Mutating a nanobody against MutS

The target is DNA mismatch repair protein MutS from an Erysipelotrichaceae bacterium, possibly a single domain of it: MIETIDLHQLTRKEAEFVLNFRINAMPSSVREIVVIHGYHNGIKLRGYVRNVYAHPRVIQKIASTNPGETIFQLKK

The starting binder is a 117-residue nanobody: QVQLVESGGGLVQSGDSLRLSCTASGRTFSWPLMGWYRQAPGKRRELVADILRNGSTRYADSVKGRFTISRDNTKDTVYLQMNSLKPEDTAVYYCNALSSNPLAAYWGKGTQVTVSS

Backbone model:
Amino acid sequence: MIETIDLHQLTRKEAEFVLNFRINAMPSSVREIVVIHGYHNGIKLRGYVRNVYAHPRVIQKIASTNPGETIFQLKK
Amino acid sequence: QVQLVESGGGLVQSGDSLRLSCTASGRTFSWPLMGWYRQAPGKRRELVADILRNGSTRYADSVKGRFTISRDNTKDTVYLQMNSLKPEDTAVYYCNALSSNPLAAYWGKGTQVTVSS
């Protein structure tokens, strides 16, 4: 199961809160999240998502070939 | 103080439509996420739909194609258009909203939706 979370235009603090709120409620069947953060206008949000954000269920982050997206791999 | 006020619930027949609305009041700069949950008797509260401030939507599989969530950011109001209602949609529907300042989650008192066959 793959979910998508589109964070563009949110602040860093809003993005953190939305990510935690949604991931905490995701059933174990969700194993992958496509996180949309933007690229030109979202450069700080991209850096936060890729390099800073952490959640116990996120075991790996993969830089997408789309520079506006990052893939989170979730444990069960 | 923050309050979420739901309206639009009621008793309808199978196949009918209803439109729920929920207005968030209080001192905050924005509402990054607003949405609707529902709880039927004896069941856990479940997500129906939510919508981010940027317009991105999410729906439970059970309502895709029948329900539409929308929001008016100038009125801090979220709407749920419920079409092709089924008895299985019978529940108390709760408005949910995340605030940006402070960072907090709020819940409405709920509005009853009952769909008779």

The site has a helical face, where target F17, V18 and F21 form a hydrophobic patch between acidic E14 and basic R22. Beside it, target D6 to L10 run from a strand into a loop and offer backbone hydrogen bonds. Numbering is sequential along each chain, not an antibody scheme, and residues belong to the binder unless assigned to the target.

All structures and binding effects here are computed predictions, not measurements. Each variant is made from the template, the best design so far.

1. Q: If we introduce S30Y, N54S and L103Y, should we expect the binder to improve? A: No, expect a large decline. In the template, S30 hydrogen-bonds to target E14, N54 to the backbone of target D6 and H8, and L103 rests on target F17. Serine may be too short to replace N54, but the variant has no reliable pose to confirm this.

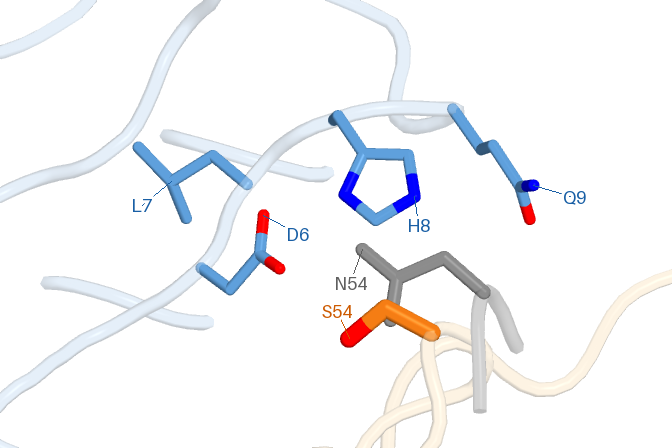
N54S beside target D6 to Q9, with the old side chain gray, the new one orange and target residues blue. These views use one predicted model apiece and draw its polar contacts as dashes; the text goes by what most predictions agree on, which may be fewer bonds.

2. Q: Can you tell me whether S30D, L33R and S100A affect binding? A: They seem to: predicted binding weakens sharply. The variant cannot be placed with confidence. Charge is a plausible cause, since D30 puts an acid near target E14 and R33 replaces a leucine lying against target F21.

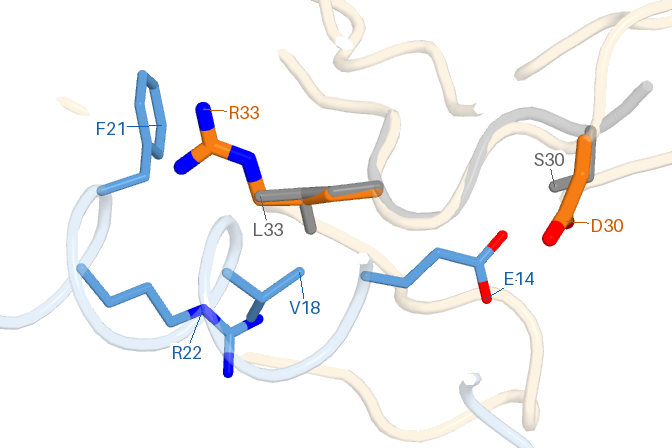
L33R and S30D, laid onto the earlier design's pose, near target E14, V18, F21 and R22.

3. Q: Does S30R give better affinity than the template has? A: No, predicted affinity is about equal. R30, in CDR1, gains a salt bridge to target E14 and a hydrogen bond to the target Q9 backbone, while R53 loses those same contacts. One arginine apparently just displaces the other, and the template stays.

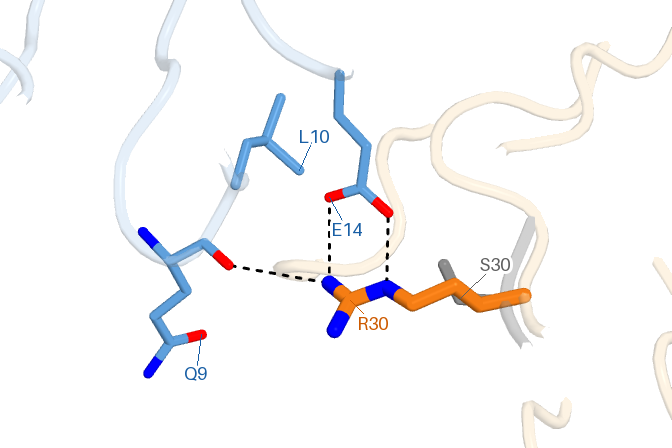
S30R with target Q9, L10 and E14.

4. Q: Is this binder improved by L52H, N54R and S56H? A: It appears not; modelled binding is far worse. In the template's CDR2, L52 touches target V18 and R22, while N54 and S56 lie along target D6 to H8. Larger side chains may crowd this edge, though no dependable pose emerges.

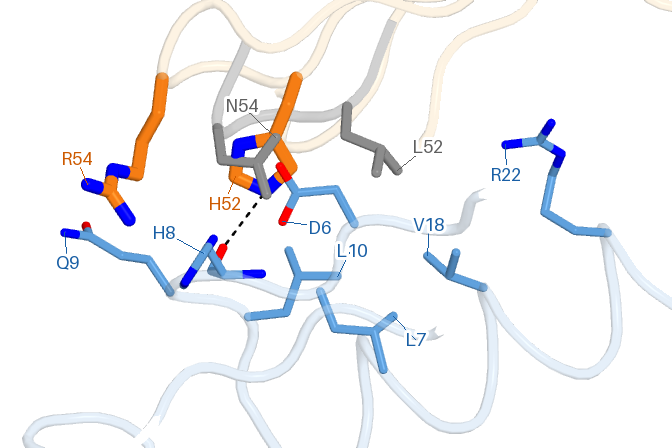
L52H and N54R with target D6 to L10, V18 and R22.

5. Q: Should we expect improvement from L33F, N54A and A104Q? A: No, expect a steep decline. Alanine cannot make N54's side-chain hydrogen bonds to the target backbone. That may matter, but with three mutations and an uncertain pose, the cause stays open.

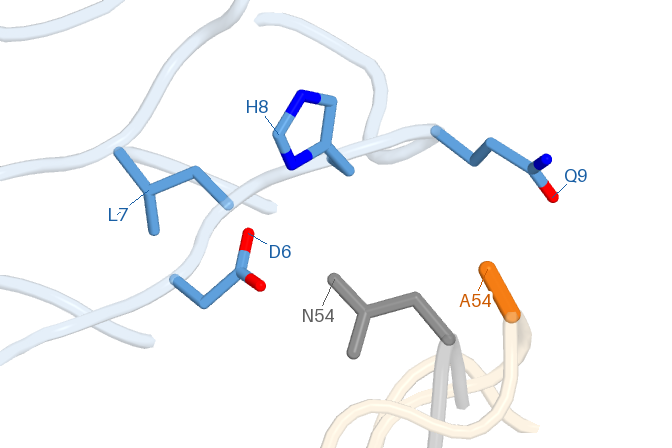
N54A with target D6, L7, H8 and Q9.

6. Q: Does L103W affect how the binder binds? A: It seems to: predicted binding improves. Leucine at this CDR3 position touches only target F17, whereas tryptophan spans target K13, E14 and F17. Its broad ring probably covers more of the helix, outweighing the lost contact between S100 and target E14. This variant becomes the template.

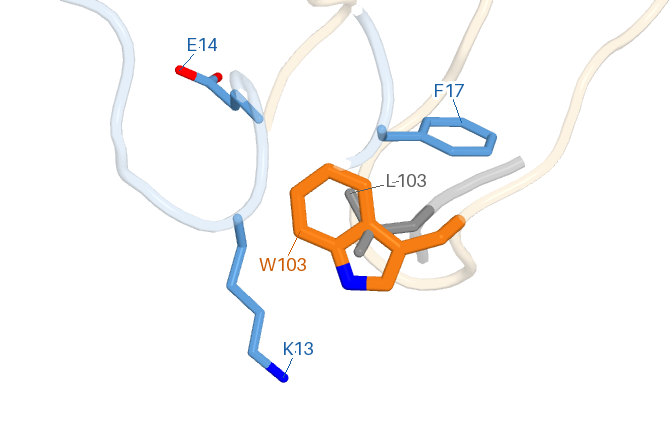
L103W with target K13, E14 and F17.

7. Q: Do S30N, R53K and R58S give better affinity than the template has? A: No, predicted affinity is poorer. N30 and K53 both still engage target E14, but K53 lacks arginine's contacts with target Q9 and L10. S58 replaces a like-charge approach to target R22 with a hydrogen bond, while L52 loses touch with that residue. The losses may outweigh the gains.

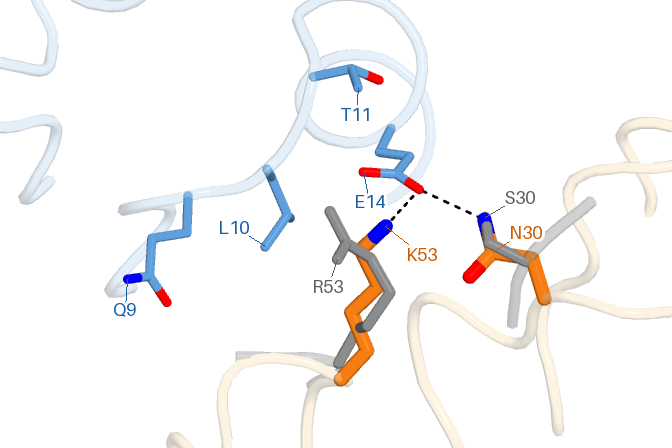
R53K and S30N with target Q9, L10, T11 and E14.

8. Q: Is the binder improved by S30P, R53T and L98I? A: It appears not; computed binding worsens greatly. No trustworthy pose results. Threonine cannot keep R53's salt bridge to target E14, proline lacks S30's hydroxyl, and isoleucine may fit target F17, V18 and F21 less well than L98 does.

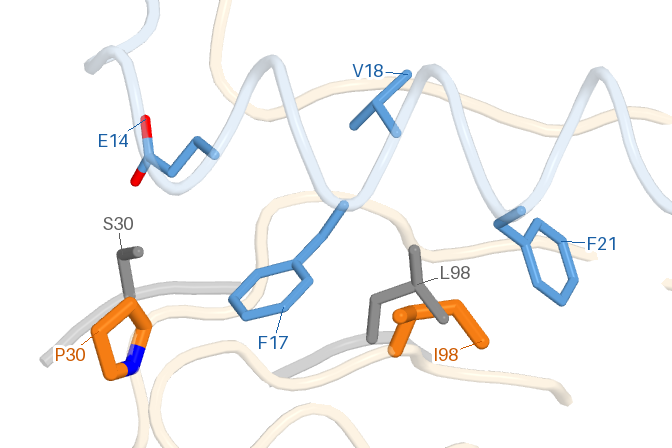
L98I and S30P with target E14, F17, V18 and F21.

9. Q: If we introduce L33Y, should we expect improvement? A: No, expect a large decline. In this template L33 only grazes the target. Tyrosine reaches target F21 and R22, but L98 loses contact with target V18. The ring may disturb neighbouring packing in this setting, although the contacts hardly explain so large a drop.

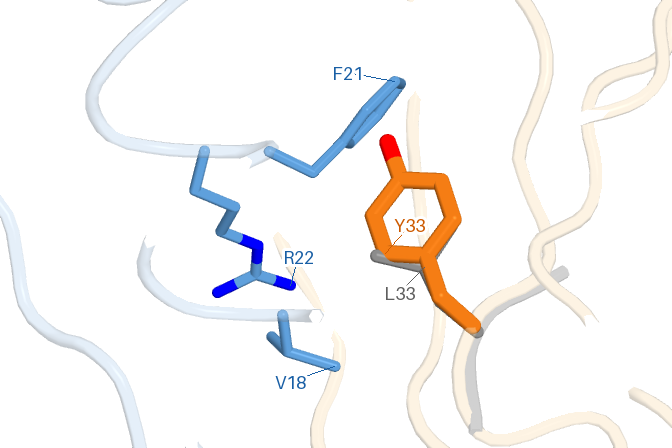
L33Y with target V18, F21 and R22.

10. Q: Can you tell me whether L33V, R53K and R58H affect binding? A: They seem to: modelled binding is much weaker. K53 keeps the salt bridge to target E14, and H58 turns from target R22 to E3. V33 meets target V18 while L98 loses it, which again suggests disturbed central packing.

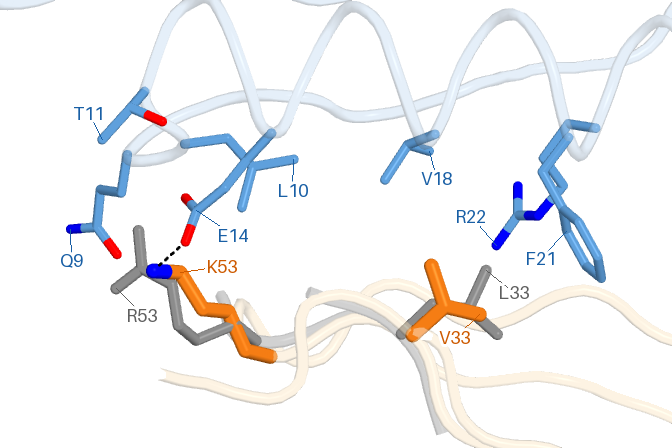
R53K and L33V with target L10, E14, V18 and F21.

11. Q: Does P32R give better affinity than the template has? A: No, predicted affinity is far poorer. P32 lies against target E14, yet offering that acid a positive partner leaves no convincing pose. Arginine may be too long or too polar for this spot in CDR1.

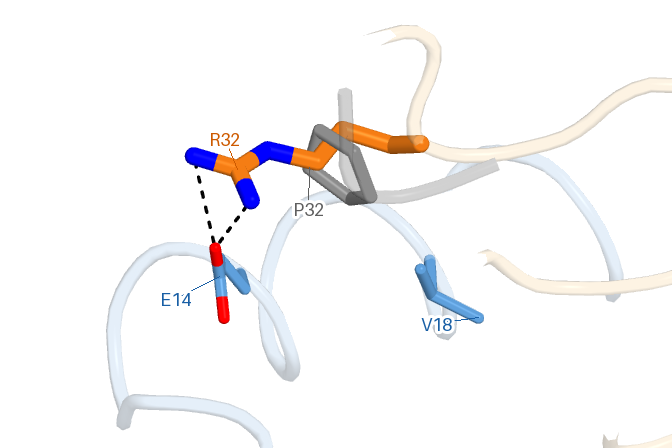
P32R with target E14 and V18.

12. Q: Is the binder improved by P32I, R53K and R58S? A: It appears so; predicted binding improves. I32 rests on target E14, K53 keeps its salt bridge there, and S58 hydrogen-bonds to target R22. Y37 and N96 gain contact with target F21, though S30 loses its hydrogen bond. Variant 7 shares R53K and R58S, so the difference lies in adding I32, keeping S30, or both. All three mutations enter the template.

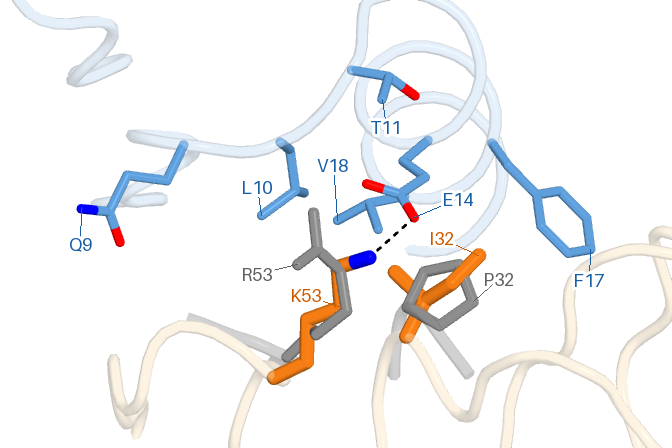
R53K and P32I with target Q9, L10, E14 and F17.

13. Q: Should we expect L33I, D50N and L98F to improve the binder? A: No, expect a severe decline. N50 reduces the salt bridge with target R22 to a hydrogen bond. F98 misses target V18, and Y37 leaves target F21 and A25. I33 touches more of the hydrophobic patch, apparently without compensating.

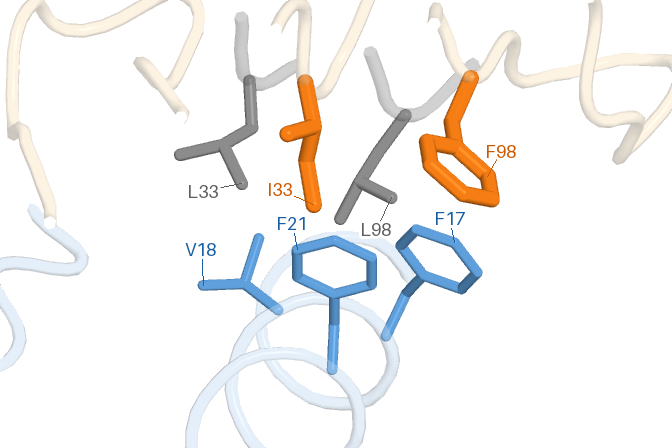
L98F and L33I with target F17, V18 and F21.

14. Q: Does L33Y affect binding on the present template? A: It doesn't appear to; predicted binding is about the same. Tyrosine adds target V18 and R22 to leucine's contact with target F21, but Y37 loses target A25 and S58 its hydrogen bond. Unlike in variant 9, L98 keeps target V18, which may explain the tolerance. The template is unchanged.

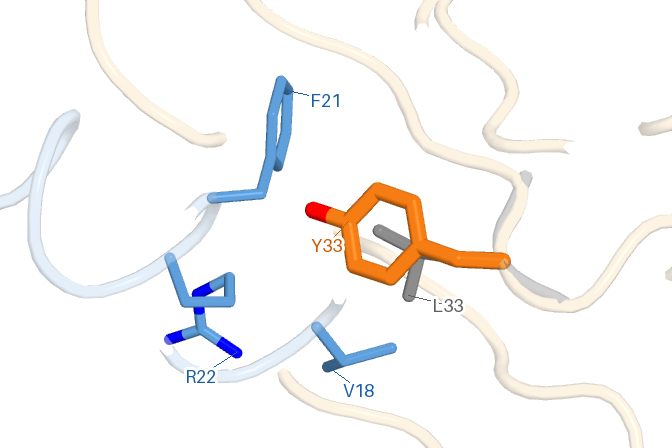
L33Y beside target V18, F21 and R22.

15. Q: Do L33Y, N96V and N101D give better affinity than the template has? A: Yes, better affinity is predicted. Y33 spans target V18, F21 and R22, V96 offers target F21 a nonpolar neighbour, and D101 makes no lasting contact. S56 gains a hydrogen bond to the target D6 backbone as S58 loses its own to target R22. Since L33Y alone is neutral, the gain seems to need at least one of the other mutations. All three are carried forward.

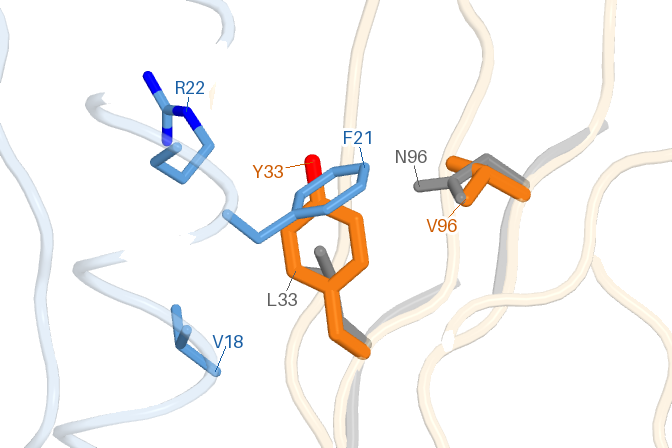
L33Y and N96V with target V18, F21 and R22.

16. Q: Is the binder improved by Y33L, N54G and W103F? A: It appears not; computed binding is far worse. F103 touches the same target residues as tryptophan, but L33 only brushes target V18, and G54 gives up the backbone hydrogen bonds to target D6 and H8. Those losses are the likelier causes.

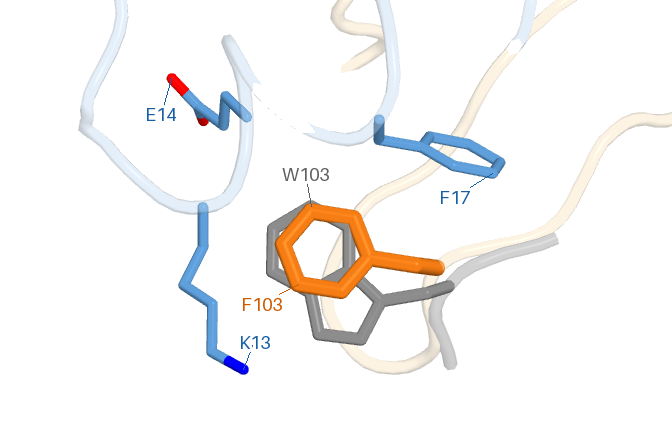
W103F with target K13, E14 and F17.

17. Q: If we introduce Y33K, D50E and A104V, should we expect improvement? A: No, expect a large decline. E50 keeps the salt bridge to target R22, and V104 stays peripheral. K33 retains target F21 but loses target V18 and R22. A charge on the hydrophobic patch may be costly, though it is not tested alone.

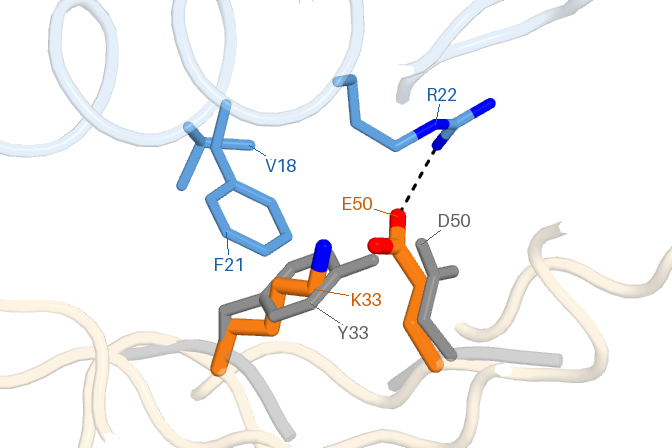
Y33K and D50E with target V18, F21 and R22.

18. Q: Can you tell me whether I32F, N54K and L98G affect binding? A: They seem to: predicted binding weakens greatly. F32 keeps isoleucine's partners, but G98 has no side chain to cover target F17, V18 and F21. K54 bonds to the target backbone at Q9 instead of D6 and H8, and S56 loses target D6. Both regions probably suffer.

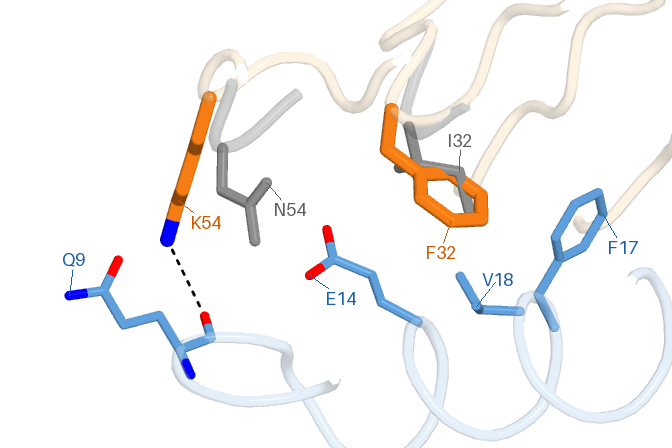
N54K and I32F, with the old binder laid onto the new pose, near target Q9, E14, F17 and V18.

19. Q: Does L52V give better affinity than the template has? A: No, expected affinity is about equal. The shorter side chain touches target L10 instead of V18. N54 gains a hydrogen bond to target H8, while S56 loses one to the target D6 backbone. These exchanges seem to cancel, and the template stays.

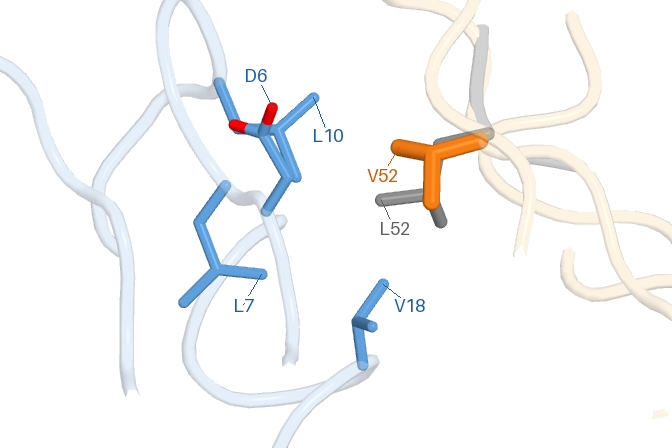
L52V with target D6, L7, L10 and V18.

The best design is variant 15, carrying P32I, L33Y, R53K, R58S, N96V, N101D and L103W. Its interface is modelled with confidence, and it is predicted to bind far better than the starting nanobody.

Its sequence is: QVQLVESGGGLVQSGDSLRLSCTASGRTFSWIYMGWYRQAPGKRRELVADILKNGSTSYADSVKGRFTISRDNTKDTVYLQMNSLKPEDTAVYYCVALSSDPWAAYWGKGTQVTVSS

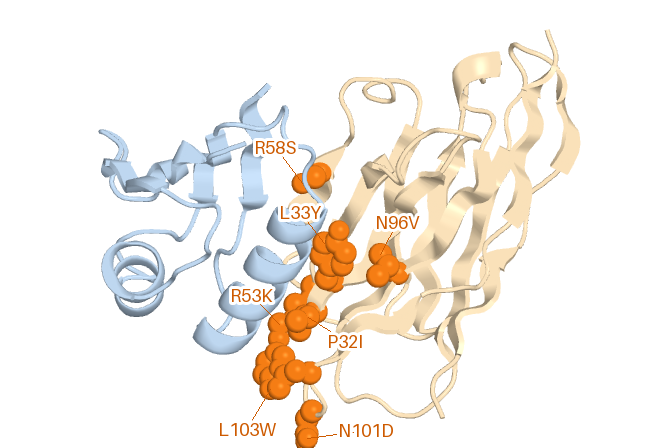
The final complex, with the target pale blue, the binder pale orange and side chains that differ from the start as orange spheres.

What does this target want from a binder? The predictions favor broad nonpolar cover over target F17, V18 and F21. L98 touches all three, supported by I32, Y33 and V96, with framework Y37 and W107 around target F21. Tryptophan at 103 extends the cover along the helix and is the only mutation that helps on its own. Tyrosine at 33 depends on its surroundings.

Around that patch, the predictions favor matched polar partners: aspartate at 50 for target R22, a positive side chain at 53 for target E14, and asparagine at 54 with serine at 56 for the target backbone at D6 and H8. Serine at 58 avoids a like charge beside target R22, though its separate value is untested.

They argue against arginine at 32 and, less directly, against positive charge at 33 or replacing D50, N54 or L98. Every variant with one of those latter changes fares far worse, but each also carries other mutations.